Recognition of an actinomycete toxin by a nanobody

A glycine lies in the short loop between two helices of the target, its backbone unshielded by any side chain. It belongs to the toxin component of a toxin-antitoxin system from Actinomycetes, possibly represented here by a single domain. The binder is a 117-residue nanobody. All structures and changes in binding described below are computed, and none has been measured.

Target sequence: MLTKVNKVEVKESAYKHGVSTIDLLHAVNTPIDVFPMDGYRIVIGAGTDGTLLEIGIRNQVIFHAMKARPKYLRRKR

Starting nanobody: QVQLQESGGGLVQAGGSLRLSCKASGITVSRYEMTWYRQAPGKERELVALIDYYGTTLTVDSVKGRFTISRDNVQNTVYLEMNNLKPEDTAVYYCNANPRYSPEQYWGQGTQVTVSS

A model of the two together, with the target as the first chain:
Amino acid sequence: MLTKVNKVEVKESAYKHGVSTIDLLHAVNTPIDVFPMDGYRIVIGAGTDGTLLEIGIRNQVIFHAMKARPKYLRRKR
Amino acid sequence: QVQLQESGGGLVQAGGSLRLSCKASGITVSRYEMTWYRQAPGKERELVALIDYYGTTLTVDSVKGRFTISRDNVQNTVYLEMNNLKPEDTAVYYCNANPRYSPEQYWGQGTQVTVSS
Repeated sequence: MLTKVNKVEVKESAYKHGVSTIDLLHAVNTPIDVFPMDGYRIVIGAGTDGTLLEIGIRNQVIFHAMKARPKYLRRKR
Repeated sequence: QVQLQESGGGLVQAGGSLRLSCKASGITVSRYEMTWYRQAPGKERELVALIDYYGTTLTVDSVKGRFTISRDNVQNTVYLEMNNLKPEDTAVYYCNANPRYSPEQYWGQGTQVTVSS
């Protein structure tokens, strides 16, 4: 199921790990890092409490959000 | 058992006002991100407004200035005050409770809002 938030679309799968709407929007609007993938990207940003989140985006559809996994926090590799 | 019960919907003429209520039992609304969604027939569900754990609100552009979300922690109830209603606001409005960093969401059954021209 797809939910509209203004011009952004968020898939129901993005809520699977309990990241709130306000936290995921904060993270994508203040990105710390972006990792290109095959057909999508991972945006690393902070939620409103400073927790680092990984946000999966395909085009303008957010399909994934969770606490950032360590592999995205180590840039030298 | 968690329940969210919406009320306050109905038929109203364009330019009119309604206040929707979402009364919660089994959870404390201040510990959840409480969201109003709406869905019109044949359309995707869309977020209308939310209020988070700290009382911070977000209202989408299409209803900004016309709709106000608020929370009453004593009554354990979330409200959506809808002013200057337009036919395009016609939809079923749903209350949602989303905990932080847990997969359990809760949904109300929805309340119909119909705005006639």

Numbering runs sequentially along each chain and follows no antibody scheme. In the starting model, the binder's CDR3 meets that glycine, G18, while CDR1 and CDR2 face target S20, T21 and I22, and the framework lies along the target's first strand. Each trial mutates the reference, meaning the best design so far.

Trial 1. The N98Q variant is predicted to be a far better binder than the reference. In CDR3, N98 only grazes target Y15, G18, V19 and S20, whereas Q98 rests against S20. The extra methylene probably lets the amide reach a loop that asparagine only skirts. The mutation is kept.

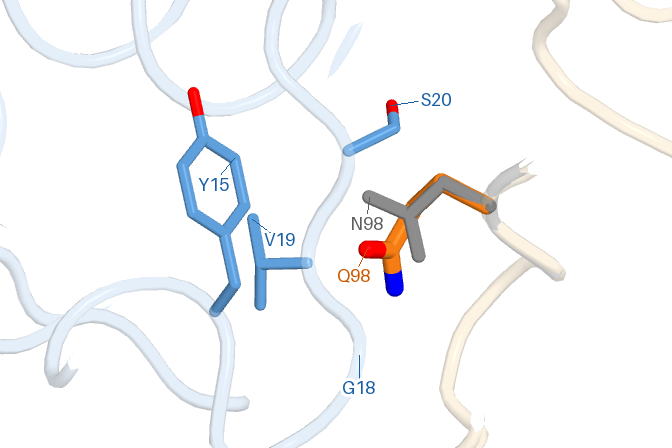
N98Q beside target Y15, G18, V19 and S20, with the old side chain gray, the new one orange and target residues blue, as in all close-ups. Each close-up shows one of several predicted models, with close polar atoms joined by dashes; the discussion ignores those that don't recur across predictions.

Trial 2. If the binder takes on R100Y, its predicted engagement is severely impaired. R100 in CDR3 forms salt bridges with target D23 and D49 and a hydrogen bond to T48. The variant cannot be placed reliably on the target, plausibly because a neutral ring cannot satisfy this acidic patch.

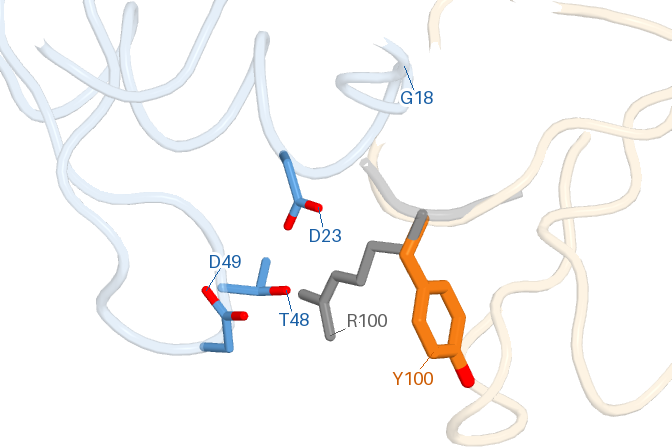
R100Y laid onto the earlier pose, near target G18, D23, T48 and D49.

Trial 3. With E33R, computed affinity falls steeply. E33 in CDR1 hydrogen-bonds to target S20 and to the backbone of T21 and I22, at the start of a helix, where free amide groups typically welcome a carboxylate. Arginine cannot play that acceptor role, and it bonds instead to the backbone of target Y15 and V19. The pose shifts: binder Y53 gains contacts with the glycine loop, but framework Y37 and R45 lose theirs with target T3 and K4.

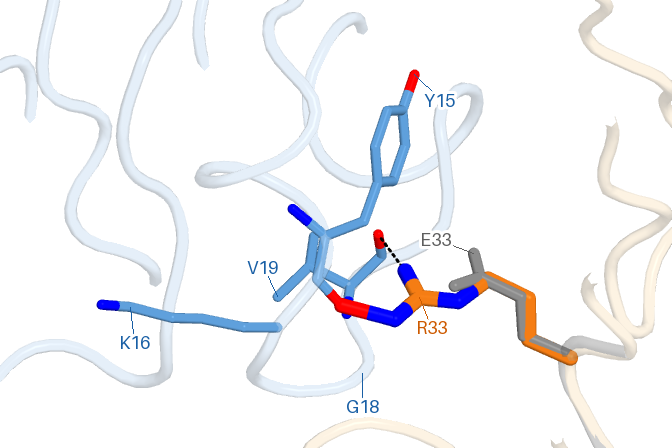
E33R near target Y15, K16, G18 and V19, with the old binder laid onto the new pose.

Trial 4. Q105R gives a better predicted binder than the reference. Q105 in CDR3 hydrogen-bonds to target E12; arginine turns this into a salt bridge and also lies against target Y15. Its charge and long side chain seem well suited to an acid with an aromatic neighbor. R105 is carried forward.

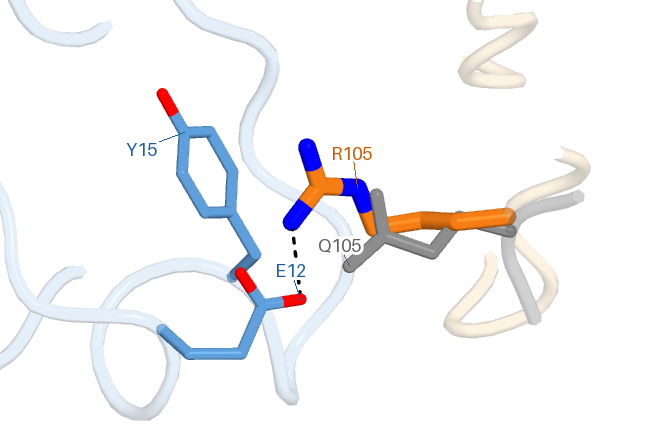
Q105R with target E12 and Y15.

Trial 5. On adopting L50K/D52M/S102Y/R105Y, the binder is expected to engage far less well, and no dependable pose emerges. In the reference, L50 in CDR2 covers target T21 and I22, and R105 pairs with E12, while D52 and S102 are marginal. A charge placed against I22 or the lost salt bridge could be responsible, but the effects cannot be separated.

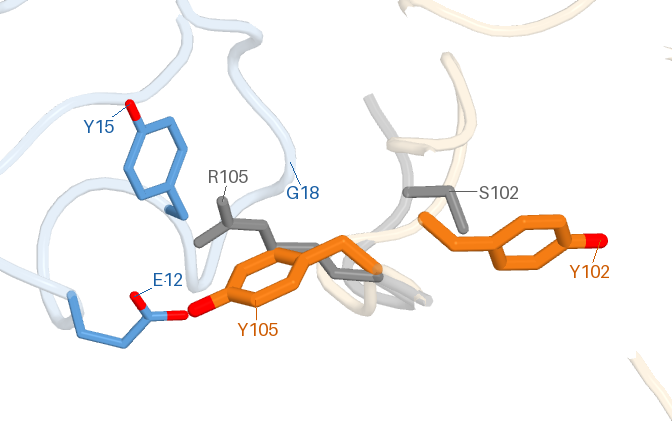
R105Y and S102Y laid onto the earlier pose, near target E12, Y15 and G18.

Trial 6. With S102I, predicted affinity increases. Both serine and isoleucine merely brush target G18, so direct contact does not explain the gain. Nearby, binder Y101 acquires a hydrogen bond to target D49 and P103 settles against target H17, suggesting a subtle adjustment of CDR3. I102 joins the reference.

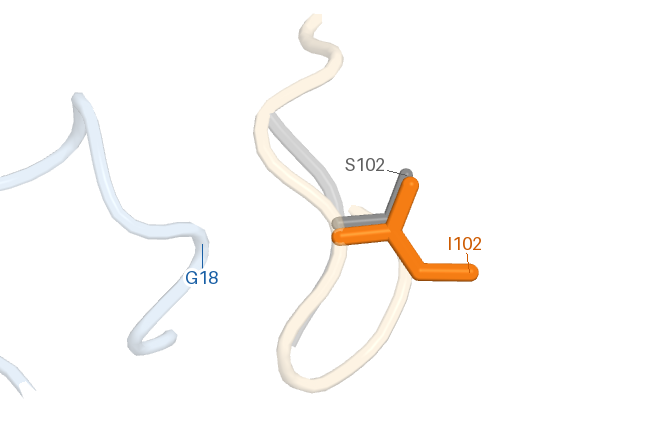
S102I beside target G18.

Trial 7. The E33T/Q98N/I102S/R105Q variant is modelled as a much worse binder, with no trustworthy placement. It reverses the three earlier gains, including Q98, which in the reference bonds to the backbone of target G18. It also removes the carboxylate facing target T21 and I22. No single mutation can be blamed from this trial.

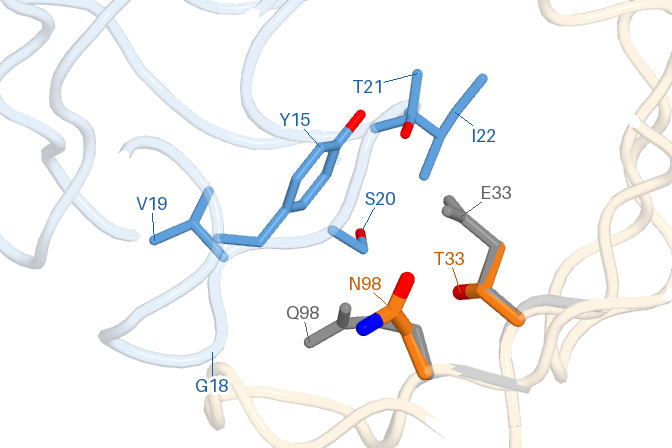
E33T and Q98N laid onto the earlier pose, near target Y15 and G18 through I22.

Trial 8. If the binder takes on D52S/Y53D/Y54R/P99K, its engagement is predicted to be enhanced. In CDR2, S52 sits against target I22, which D52 hardly reached. D53 gives up the tyrosine's hydrogen bond to target S20, and neither it nor R54 makes a lasting contact; K99 in CDR3, like proline, only skims G18. Elsewhere, binder T56 gains contact with I22 and Q98 bonds to the V19 backbone, although E33 loses its bond to S20 and binder L47 and L58 ease away from the target. Removing a charge beside I22 may help, but credit belongs to the set, and all four are kept.

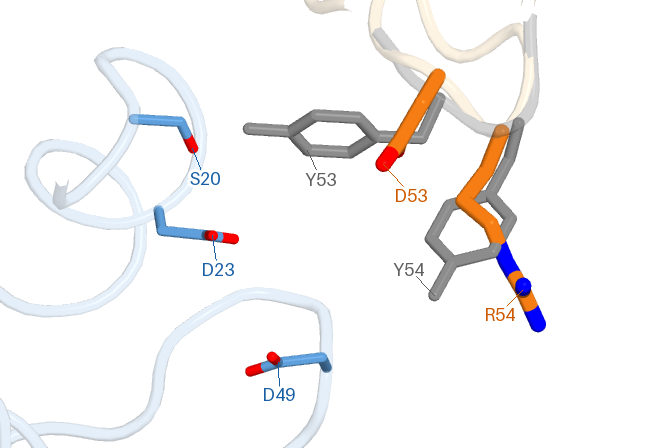
Y54R and Y53D with target S20, D23 and D49.

Trial 9. With T56S, computed affinity stays about level. Without the threonine's methyl group, this CDR2 residue retains only a glancing contact with target I22, so that packing appears to matter little. The reference keeps T56.

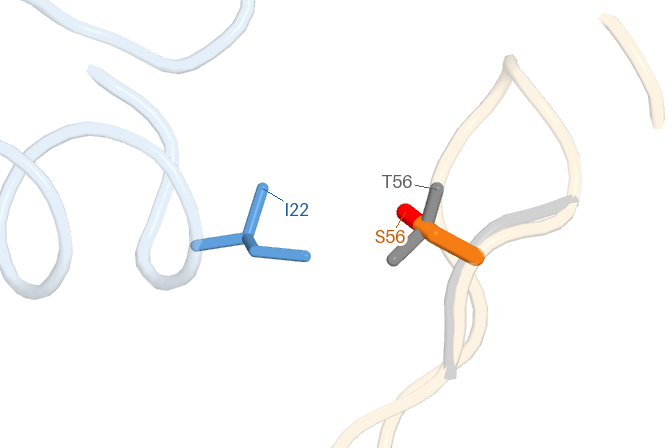
T56S beside target I22.

Trial 10. The I102L variant is predicted to bind about as well as the reference. Either isomer stays at the fringe of target G18, and binder Y101 loses contact with target L53 at no evident cost. The branching of the side chain seems unimportant here, and I102 stays.

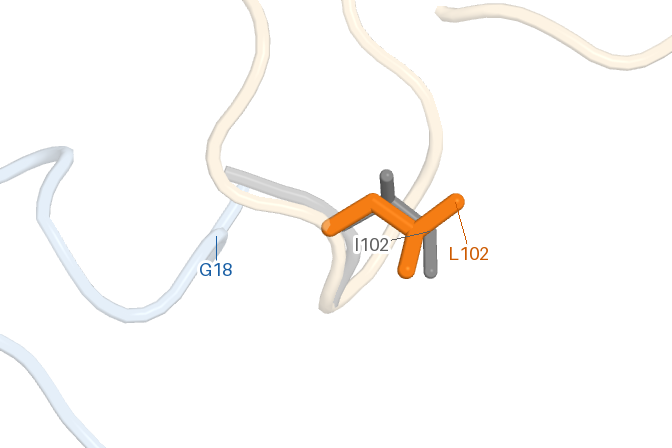
I102L beside target G18.

Trial 11. If the binder takes on Y101W, its modelled engagement is preserved. Tryptophan keeps this CDR3 position's main-chain hydrogen bond to target G18 and its packing against V19, L53 and K67. It adds contact with target T51, while binder Q98 loses its bond to G18. The surface evidently accommodates a larger ring without rewarding it, and Y101 is retained.

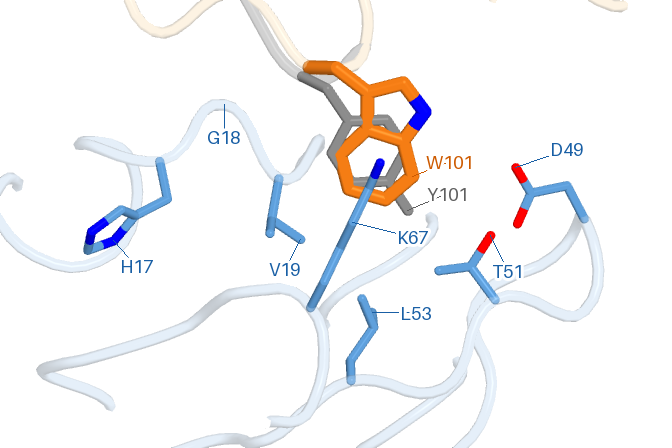
Y101W among target H17, G18, V19, D49, T51, L53 and K67.

Trial 12. With E33T, predicted affinity drops sharply. Threonine touches target S20 but makes none of the glutamate's hydrogen bonds to T21 and I22. Binder Q98 also loses its bonds to the target's G18 and V19 backbone, and new contacts from binder L47 and Y101 do not compensate. Together with E33R, this suggests that the helix start needs an acceptor with sufficient reach.

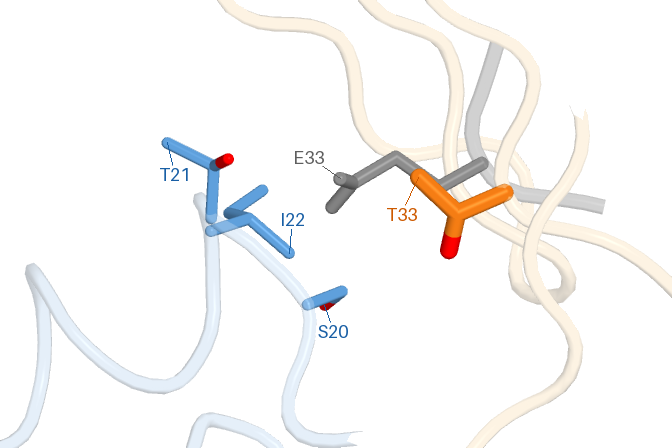
E33T with target S20, T21 and I22.

Trial 13. E33D/L50Y/Y101F/R105K yields a far worse predicted binder, whose position on the target is unresolved. Aspartate and lysine preserve charge but alter reach toward target T21 and E12, respectively. Y50 adds bulk beside target I22, and F101 drops a hydroxyl. Mostly conservative substitutions can thus be costly together, though their individual shares are unknown.

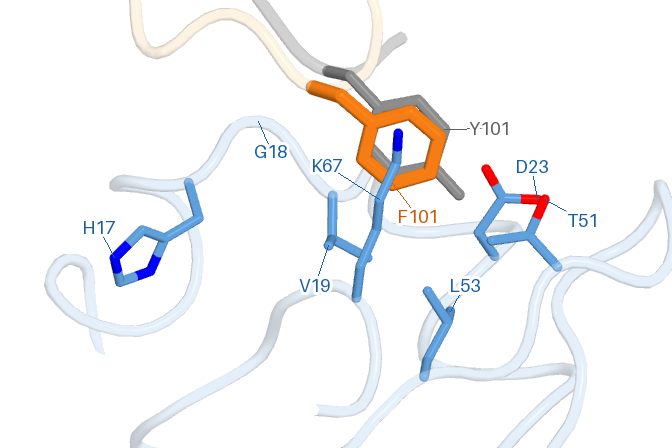
Y101F near target H17, G18, V19, D23, T51, L53 and K67.

Trial 14. If the binder takes on R105I, its engagement is expected to be greatly weakened. Isoleucine still lies against target Y15 but cannot pair with E12. Framework R45 loses its own salt bridge to E12 as well, and binder Q98 its bond to G18. Nonpolar contact with Y15 appears insufficient on its own.

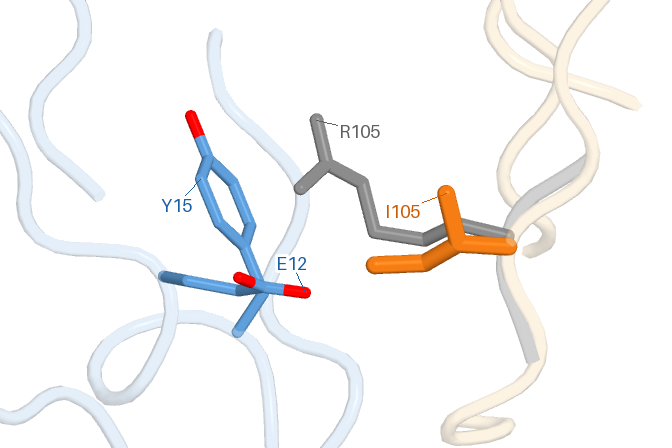
R105I with target E12 and Y15.

Trial 15. With T56S/R100K/P103Q/R105Y, computed affinity decreases greatly, and the model finds no convincing pose. T56S was tolerated alone, which directs suspicion to CDR3. There, lysine replaces the guanidinium spanning target D23 and D49, glutamine replaces the proline resting on target K16, and tyrosine removes the charge facing E12. Any of these could contribute.

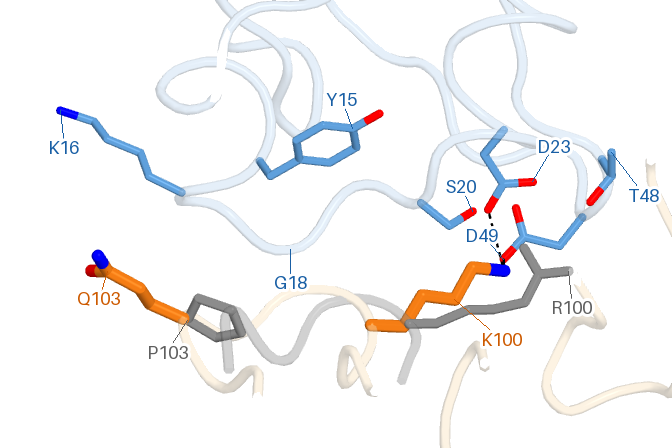
R100K and P103Q laid onto the earlier pose, near target Y15, K16, G18, S20, D23, T48 and D49.

Trial 16. The R105L variant is predicted to be a much poorer binder than the reference. Leucine scarcely reaches target Y15, and the salt bridges from binder positions 105 and 45 to target E12 disappear. Since isoleucine also fares badly while touching Y15, the lost polar pairing is the likelier cause.

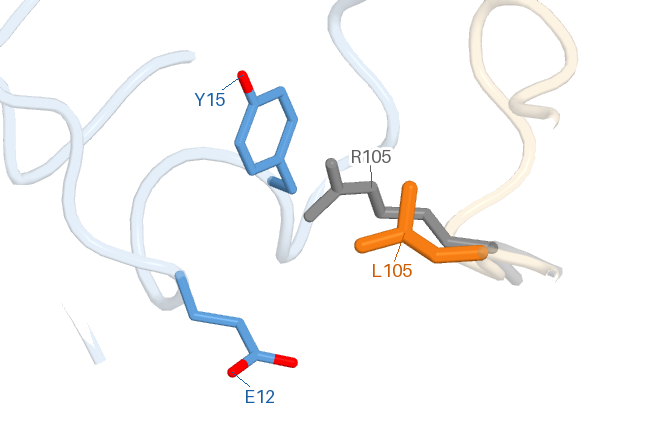
R105L with target E12 and Y15.

Trial 17. On adopting T56N/K99W/Y101F/I102F, the binder suffers a large loss in predicted engagement. N56 loosens the contact with target I22, but F101 keeps the tyrosine's contacts with G18, V19, L53 and K67, and W99 and F102 remain as peripheral to G18 as their predecessors. These small changes do not account for the result.

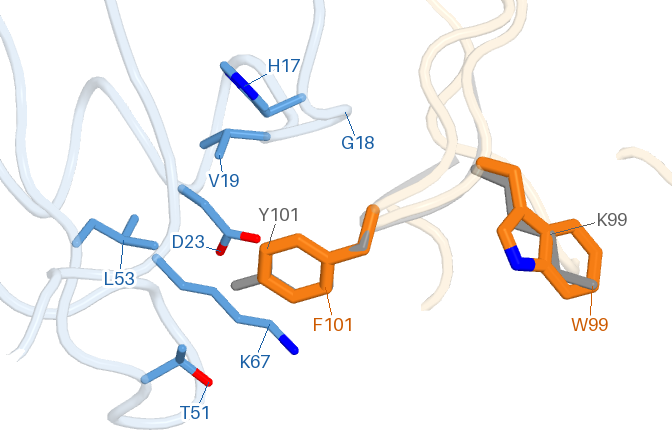
Y101F and K99W near target H17, G18, V19, D23, T51, L53 and K67.

Trial 18. With L50Y/L58K/K99I/Y101Q, expected affinity falls far, and the complex cannot be modelled with confidence. Binder L58 and K99 have only faint contact with target L25 and G18. Crowding target T21 and I22 with Y50, or withdrawing the ring from target V19 and L53, is a more plausible cause, though neither is isolated.

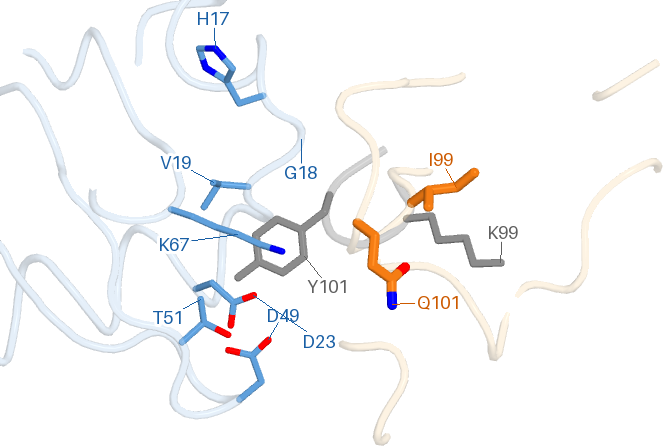
Y101Q and K99I laid onto the earlier pose, near target H17, G18, V19, D23, D49, T51 and K67.

Trial 19. The E33Y/Y101S/P103A/R105G variant is computed to bind far worse than the reference and has no settled pose. It removes the carboxylate at target T21 and I22, the ring on V19, the proline against K16 and the charge at E12. The loss is unsurprising but cannot be apportioned.

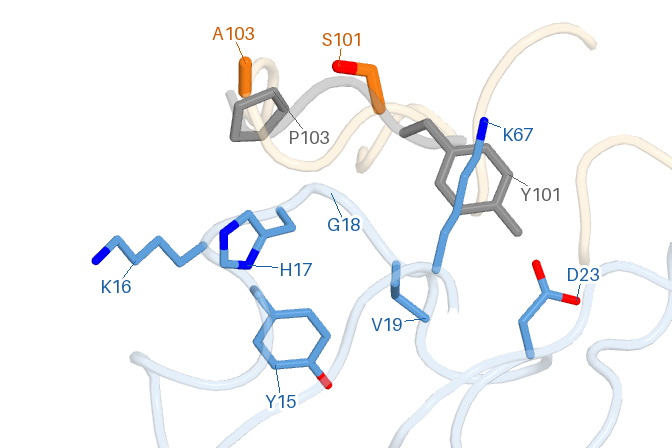
Y101S and P103A laid onto the earlier pose, near target Y15 through V19, D23 and K67.

The best design overall is that of trial 8, carrying D52S/Y53D/Y54R/N98Q/P99K/S102I/Q105R. It is predicted to bind far better than the starting nanobody, with a confidently modelled interface.

Final nanobody: QVQLQESGGGLVQAGGSLRLSCKASGITVSRYEMTWYRQAPGKERELVALISDRGTTLTVDSVKGRFTISRDNVQNTVYLEMNNLKPEDTAVYYCNAQKRYIPERYWGQGTQVTVSS

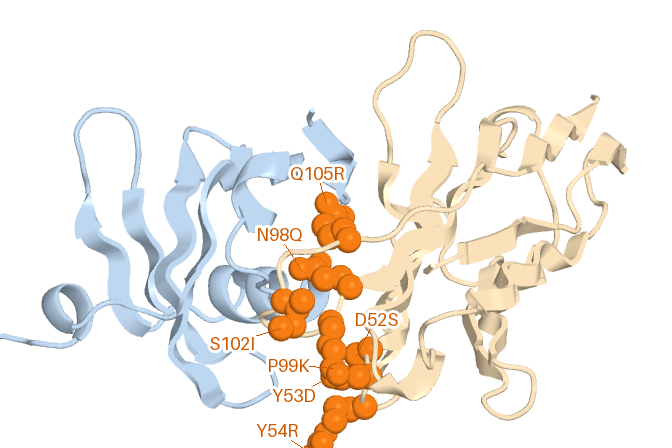
The whole final complex, with the target pale blue, the binder pale orange and the side chains that differ from the start as orange spheres.

For this target, the predictions favor well-placed polar side chains around the glycine loop. On the binder, these are glutamate at 33 for the helix start at target T21 and I22, glutamine at 98 for the G18 and V19 backbone, arginine at 100 for D23 and D49, and arginine at 105 for E12 and Y15. Binder position 101 accepts tyrosine or tryptophan over target V19, L53 and K67, and 102 does well with isoleucine or leucine. Binder L50, S52 and T56 cover target I22, though serine serves equally at 56, and L50 is never varied alone. Framework R45 and L47, also untested, pair with the backbone of target K4.

The predictions argue against arginine or threonine at binder position 33, tyrosine at 100 and aliphatic side chains at 105. They also counsel caution in changing several established contacts at once, even when the charges are preserved.